The target is a transcriptional regulator from Listeria monocytogenes, and the sequence used here may represent one domain of it. Its binding site consists largely of loops, together with part of a helix and a strand. The binder is a helical minibinder of 77 residues.

Target sequence: NIRIDFSIHTLPIKVTILSTISNETAVFDFMRYFSSYYNLEILNQVDPVVDLYISDFSVSPEVLTSLRINQPIIYVNTRWLESDYVKINDNLAKIARKKFIANKKD

Starting binder sequence: SIDELESAIDELERMVESGEASVEDLKKAVKKALKSFKRFLDKIEKRGEDEEKRKRLRRLGKRLLIVTHKVEQRRSQ

A model of the two together, with the target as the first chain:
Amino acid sequence: NIRIDFSIHTLPIKVTILSTISNETAVFDFMRYFSSYYNLEILNQVDPVVDLYISDFSVSPEVLTSLRINQPIIYVNTRWLESDYVKINDNLAKIARKKFIANKKD
Amino acid sequence: SIDELESAIDELERMVESGEASVEDLKKAVKKALKSFKRFLDKIEKRGEDEEKRKRLRRLGKRLLIVTHKVEQRRSQ
């Protein structure tokens, strides 16, 4: 009967935010909204260790293949709407659960 | 070299911002940069380059992703 607390007991969720307008503002707003709920680490790179990409633009399959991006990508509006925050939260919760389960097996 | 790839990406970013280059020239430069990036990524996977080179290439990957999208937007006009 393990009590799960996603904000305290999970390994860092590694996120890369892709924005053509203002990456710094998007990162700031993301962390301000979610950092009290999840253990988060923002990466400024395309990397196999990234758990989640959040992008305000579509990425073609050819580009994804060329850059070897195989991880989940959440597509959001240029100005993030409430529905975008809900979608992000749903994905963060799934990832946090997976990391908690993996960590407890050790 | 990774320096040459970085210079190509720098030039792409500048050309997109200035608006002076033709869409066709931009598309050719993007295609060349993507192929070059893939070659370096393959080499790093096989040879195990030092961590600094891996980090540098990965940051260039993000820049290339963004500039490629900007070029695609001009094509759609």

On the target, the nonpolar residues L18, F57 and L67 are accompanied by a polar loop running through N44, Q45 and D47, and by the positively charged R68. Helix 2 of the starting binder lies against target S66, L67 and R68, while helix 3 covers the nonpolar residues and the polar loop.

All structures and binding effects described here are computed, and none is measured in a laboratory. Each trial mutates the best binder so far, called the reference, and is compared with it.

## Trial 1: R58K

The R58K variant is predicted to bind about as well as the reference. At this helix 3 position, lysine, like arginine, rests against target Q45, V46 and D47, keeps a backbone hydrogen bond with V46 and forms a salt bridge with D47. Either positive side chain apparently serves. The mutation is not retained.

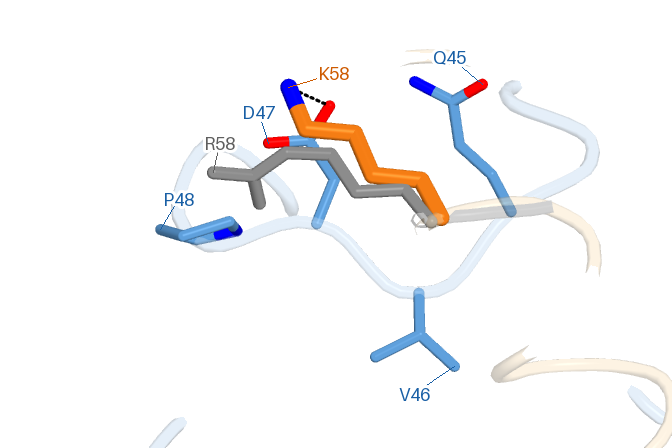
R58K beside target Q45, V46, D47 and P48, with the old side chain in gray, the new one in orange and target residues in blue. Throughout, dashed lines are the polar contacts of just the one model drawn; some don't hold up in repeat predictions, and the text doesn't count them.

## Trial 2: I66F

The sequence containing I66F is predicted to bind far more tightly. Isoleucine on helix 3 reaches only target F57, whereas phenylalanine also meets L18, S19 and T20. The neighboring binder L65 gains contact with target V46, V59 and I69. The larger aromatic ring probably buries surface that isoleucine leaves exposed. This design becomes the reference.

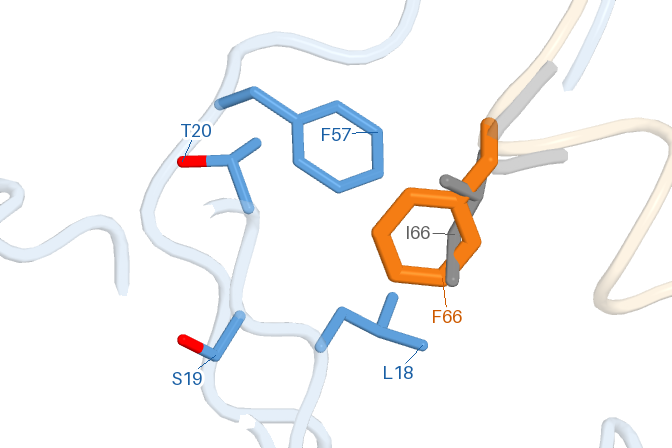
I66F with target L18, S19, T20 and F57.

## Trial 3: R58E and F66N

Calculations indicate that R58E with F66N strongly disfavors complex formation. No reliable bound arrangement emerges, so the new contacts are unknown. Glutamate would put a negative charge beside target D47, and the small, polar asparagine would replace the ring lying against target L18 and F57. Either could be responsible, and neither is kept.

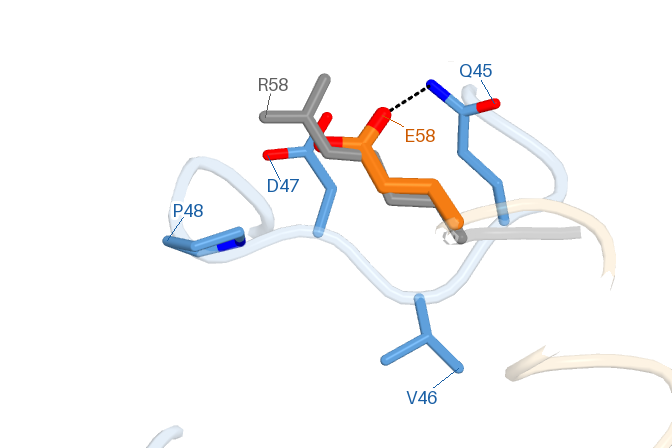
R58E with target Q45, V46, D47 and P48.

## Trial 4: H69M

With H69M, the binder is expected to bind less avidly. Both side chains lie against target F57 from helix 3, so the contacts do not explain the loss. A flat ring may suit that aromatic neighbor better than a flexible chain does. Binder H69 stays.

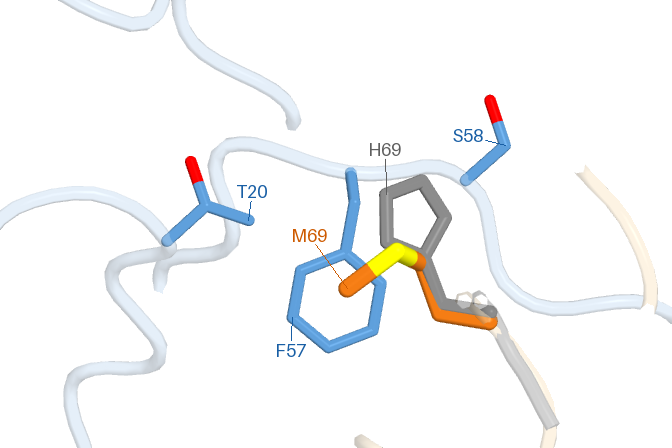
H69M with target T20, F57 and S58.

## Trial 5: K38S and R58K

Carrying K38S and R58K, the binder improves on the reference in predicted binding. On helix 2, K38 only grazes target S66 and R68, whereas serine hydrogen bonds to R68. Binder K58 preserves the contacts of the arginine. Since R58K alone is neutral in trial 1, K38S is the likelier cause, plausibly because it replaces a like charge near target R68 with a hydrogen bond partner. The gain comes despite a lost salt bridge between binder E45 and target R68. Both mutations are carried forward.

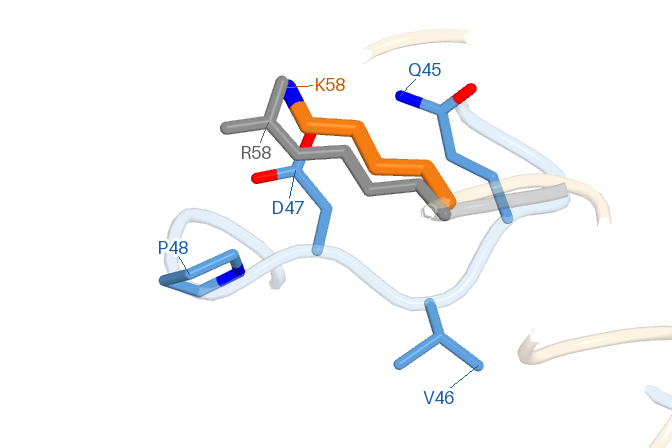
R58K with target Q45, V46, D47 and P48.

## Trial 6: F37H, K62V and T68S

The variant with F37H, K62V and T68S is a stronger predicted binder than the reference. On helix 2, histidine maintains the contact with target L67. On helix 3, valine still touches target Q45 but gives up the lysine's contacts with L18 and N44, including a hydrogen bond, and serine largely withdraws from target V63.

Elsewhere, binder L34 shifts from target E62 and V63 to L67, and binder S38 gains a backbone hydrogen bond with target R68. Helix 2 may sit better as a result, but the contacts give no clear explanation and no single mutation can be credited. All three enter the reference.

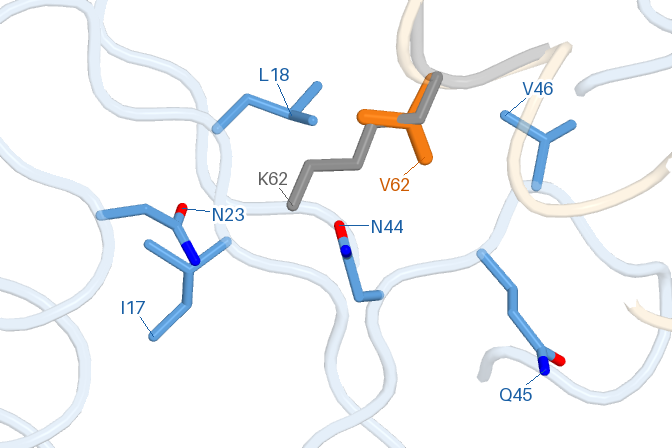
K62V with target I17, L18, N23, N44, Q45 and V46.

## Trial 7: E11R

The sequence containing E11R binds with essentially unchanged predicted tightness. Neither residue at this helix 1 position makes lasting contact with the target, which probably explains why the charge reversal is tolerated. The reference stands.

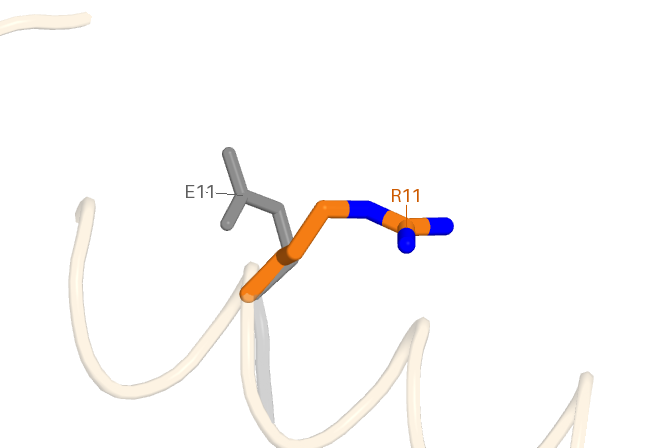
E11R, with no target residue near enough to be drawn.

## Trial 8: K55R

Calculations indicate that K55R is roughly neutral toward complex formation. Lysine and arginine both merely brush target Q45 from helix 3, so the charge and the marginal contact are conserved. The mutation is not adopted.

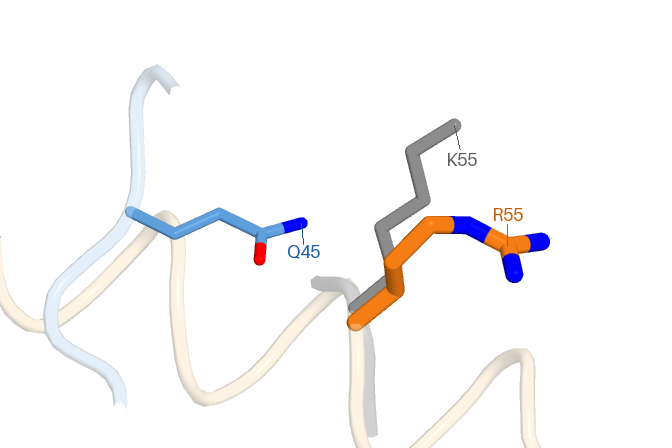
K55R with target Q45.

## Trial 9: L34F, K58Q and F66A

With L34F, K58Q and F66A, the binder is expected to bind far less avidly. It cannot be placed on the target with confidence, leaving only the former contacts as a guide. Alanine removes the ring that covers target L18 through T20 and F57, glutamine lacks the charge that pairs with target D47, and phenylalanine adds bulk where helix 2 meets target S66 and L67. These effects cannot be separated, and the variant is discarded.

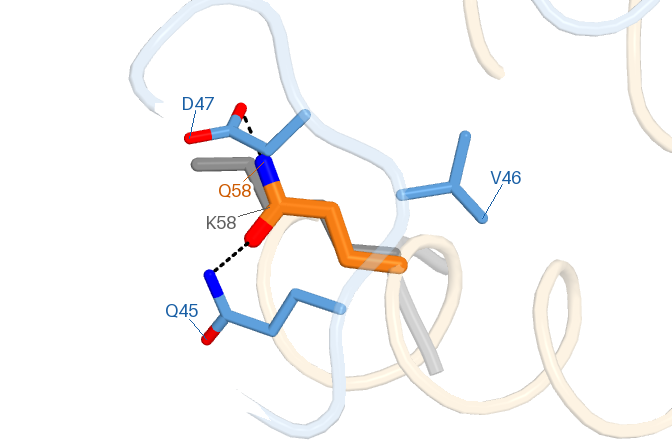
K58Q with target Q45, V46 and D47.

## Trial 10: E45A

Carrying E45A, the binder is about unchanged in modelled binding. In the reference, this helix 2 glutamate only skims target R68, and alanine makes no persistent contact. Binder S38 and D42 already engage that arginine, which may make the glutamate dispensable. The reference stays the same.

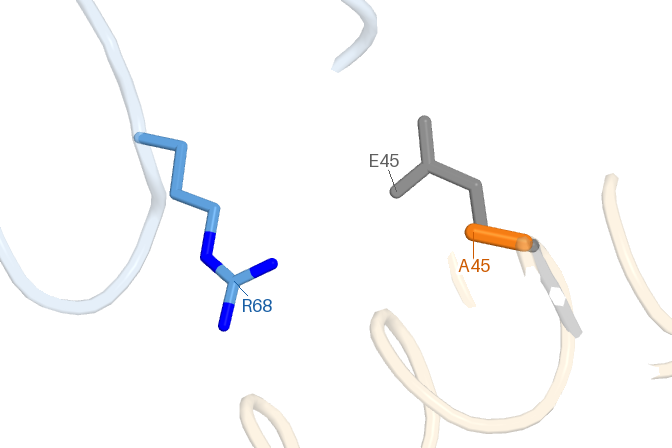
E45A with target R68.

## Trial 11: D3A

The D3A variant is predicted to differ little from the reference in binding. Neither aspartate nor alanine engages the target from this position early in helix 1, consistent with the lack of effect. The mutation is not kept.

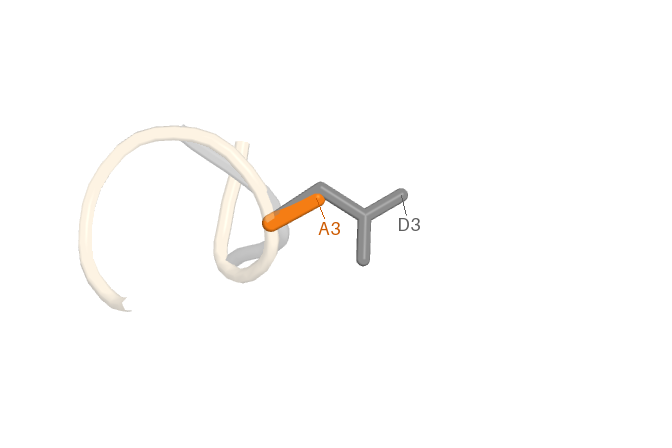
D3A, with no target residue close enough to show.

## Trial 12: S76A

The sequence containing S76A is computed to bind about as tightly as the reference. The position lies at the end of helix 3 and has no stable target contact before or after, so the hydroxyl appears to add nothing to the interface. Serine remains.

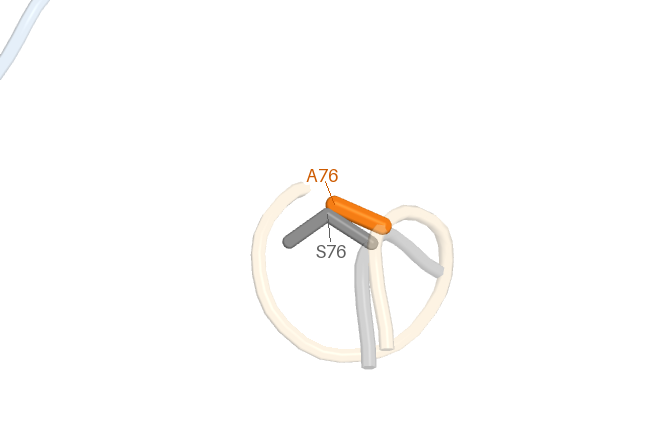
S76A, with no target residue within drawing range.

## Trial 13: D42S, R59I and F66I

Calculations indicate that D42S, R59I and F66I together disfavor complex formation. On helix 2, serine replaces the salt bridge to target R68 with a hydrogen bond, although binder E45 regains its own salt bridge there. Binder position 59 stays at the fringe of target N44 and Q45. Isoleucine at binder position 66 retains target F57 but loses L18, S19 and T20. This reverses trial 2 and probably contributes, though it is not isolated here. None of the mutations is retained.

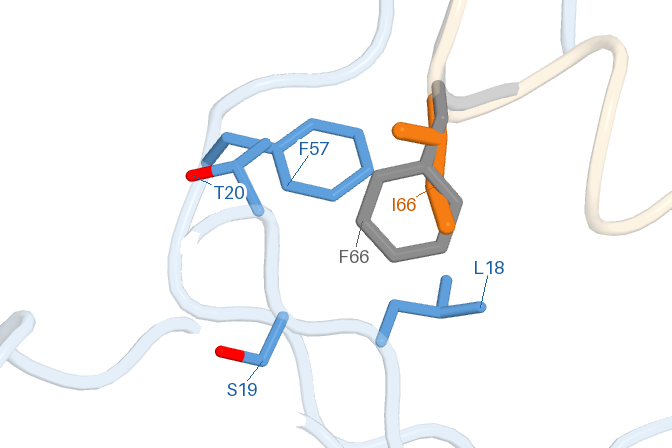
F66I with target L18, S19, T20 and F57.

## Trial 14: L34T, K55S and F66M

With L34T, K55S and F66M, the binder is predicted to hold the target much less avidly. Threonine loses the leucine's contact with target L67 and scarcely reaches S66. Methionine, like isoleucine at that position, touches only target F57. Binder S55 gains a hydrogen bond to target Q45, which apparently cannot offset reduced packing on both helices. The reference is unchanged.

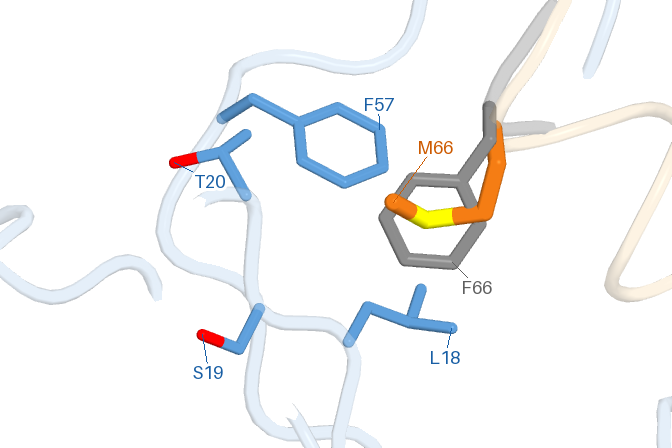
F66M with target L18, S19, T20 and F57.

## Trial 15: K58I

Carrying K58I, the binder is severely impaired in predicted binding. Isoleucine keeps the backbone hydrogen bond with target V46 but no longer packs against that residue, and the salt bridge with target D47 disappears. Binder L41 also loses contact with target R68. Leaving the target's D47 beside a nonpolar side chain without a countercharge is a plausible cause. Lysine is kept.

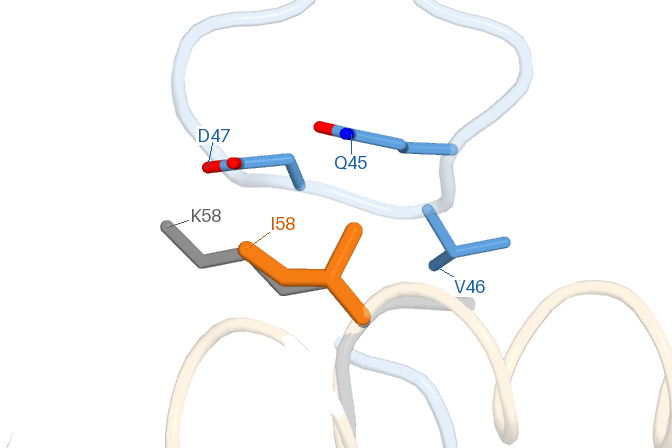
K58I with target Q45, V46 and D47.

## Trial 16: K55T, K58V and H69Y

The variant with K55T, K58V and H69Y is predicted to bind about as well as the reference. Valine cannot form the salt bridge with target D47, but it stays against Q45, V46 and D47, and binder R54 takes over the charge pairing. Tyrosine keeps a ring on target F57 and also reaches T20, while threonine loses a marginal contact with target Q45. The substitute salt bridge or the packing of valine and tyrosine may explain the contrast with trial 15. The mutations are not adopted.

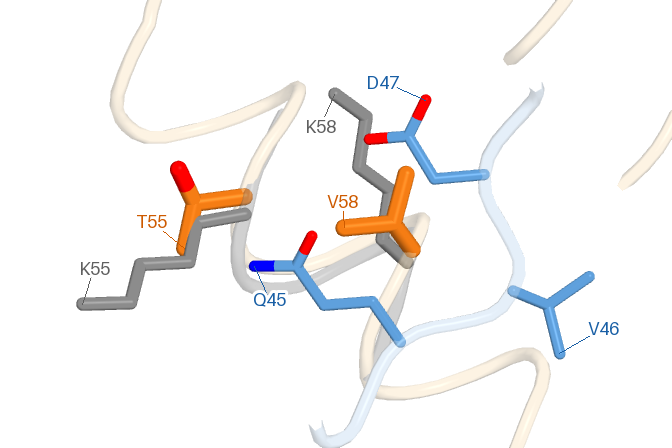
K58V and K55T with target Q45, V46 and D47.

## Final design

The best design is the one from trial 6, which carries F37H, K38S, R58K, K62V, I66F and T68S. It is predicted to bind far better than the starting binder, and its interface is modelled with confidence.

Final binder sequence: SIDELESAIDELERMVESGEASVEDLKKAVKKALKSHSRFLDKIEKRGEDEEKRKRLKRLGVRLLFVSHKVEQRRSQ

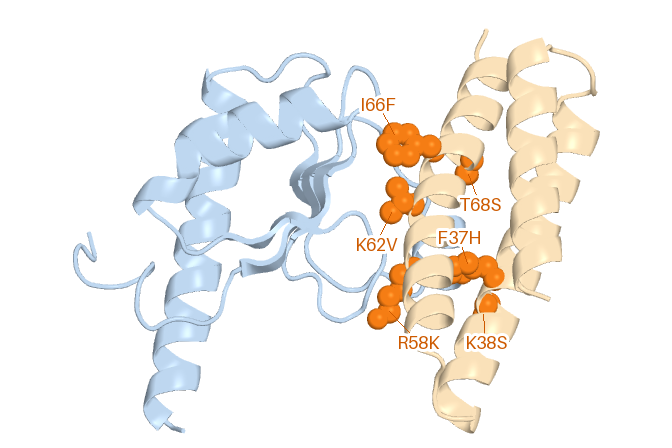
The final complex, with the target in pale blue, the binder in pale orange and side chains that differ from the start as orange spheres.

## What the target favors

The predictions favor a nonpolar center on binder helix 3. Phenylalanine at position 66 has the clearest support, as it spans target L18, S19, T20 and F57. Beside it, binder L65, which is never mutated, contacts target L18, F57, V59, L67 and I69. At binder position 69, a ring appears preferable to methionine against target F57.

They also favor a positive partner for target D47, supplied by lysine or arginine at binder position 58, or possibly by binder R54. Target R68 appears best met by polar or acidic side chains, here binder S38 and D42, with binder L41 alongside. Binder L34 covers target S66 and L67, although neither it nor D42 is tested alone.

The predictions argue against smaller or nonaromatic residues at binder position 66, against leaving target D47 without a countercharge, and probably against a positive side chain near target R68. The single mutations tried at peripheral or distant binder positions 3, 11, 45, 55 and 76 make little computed difference.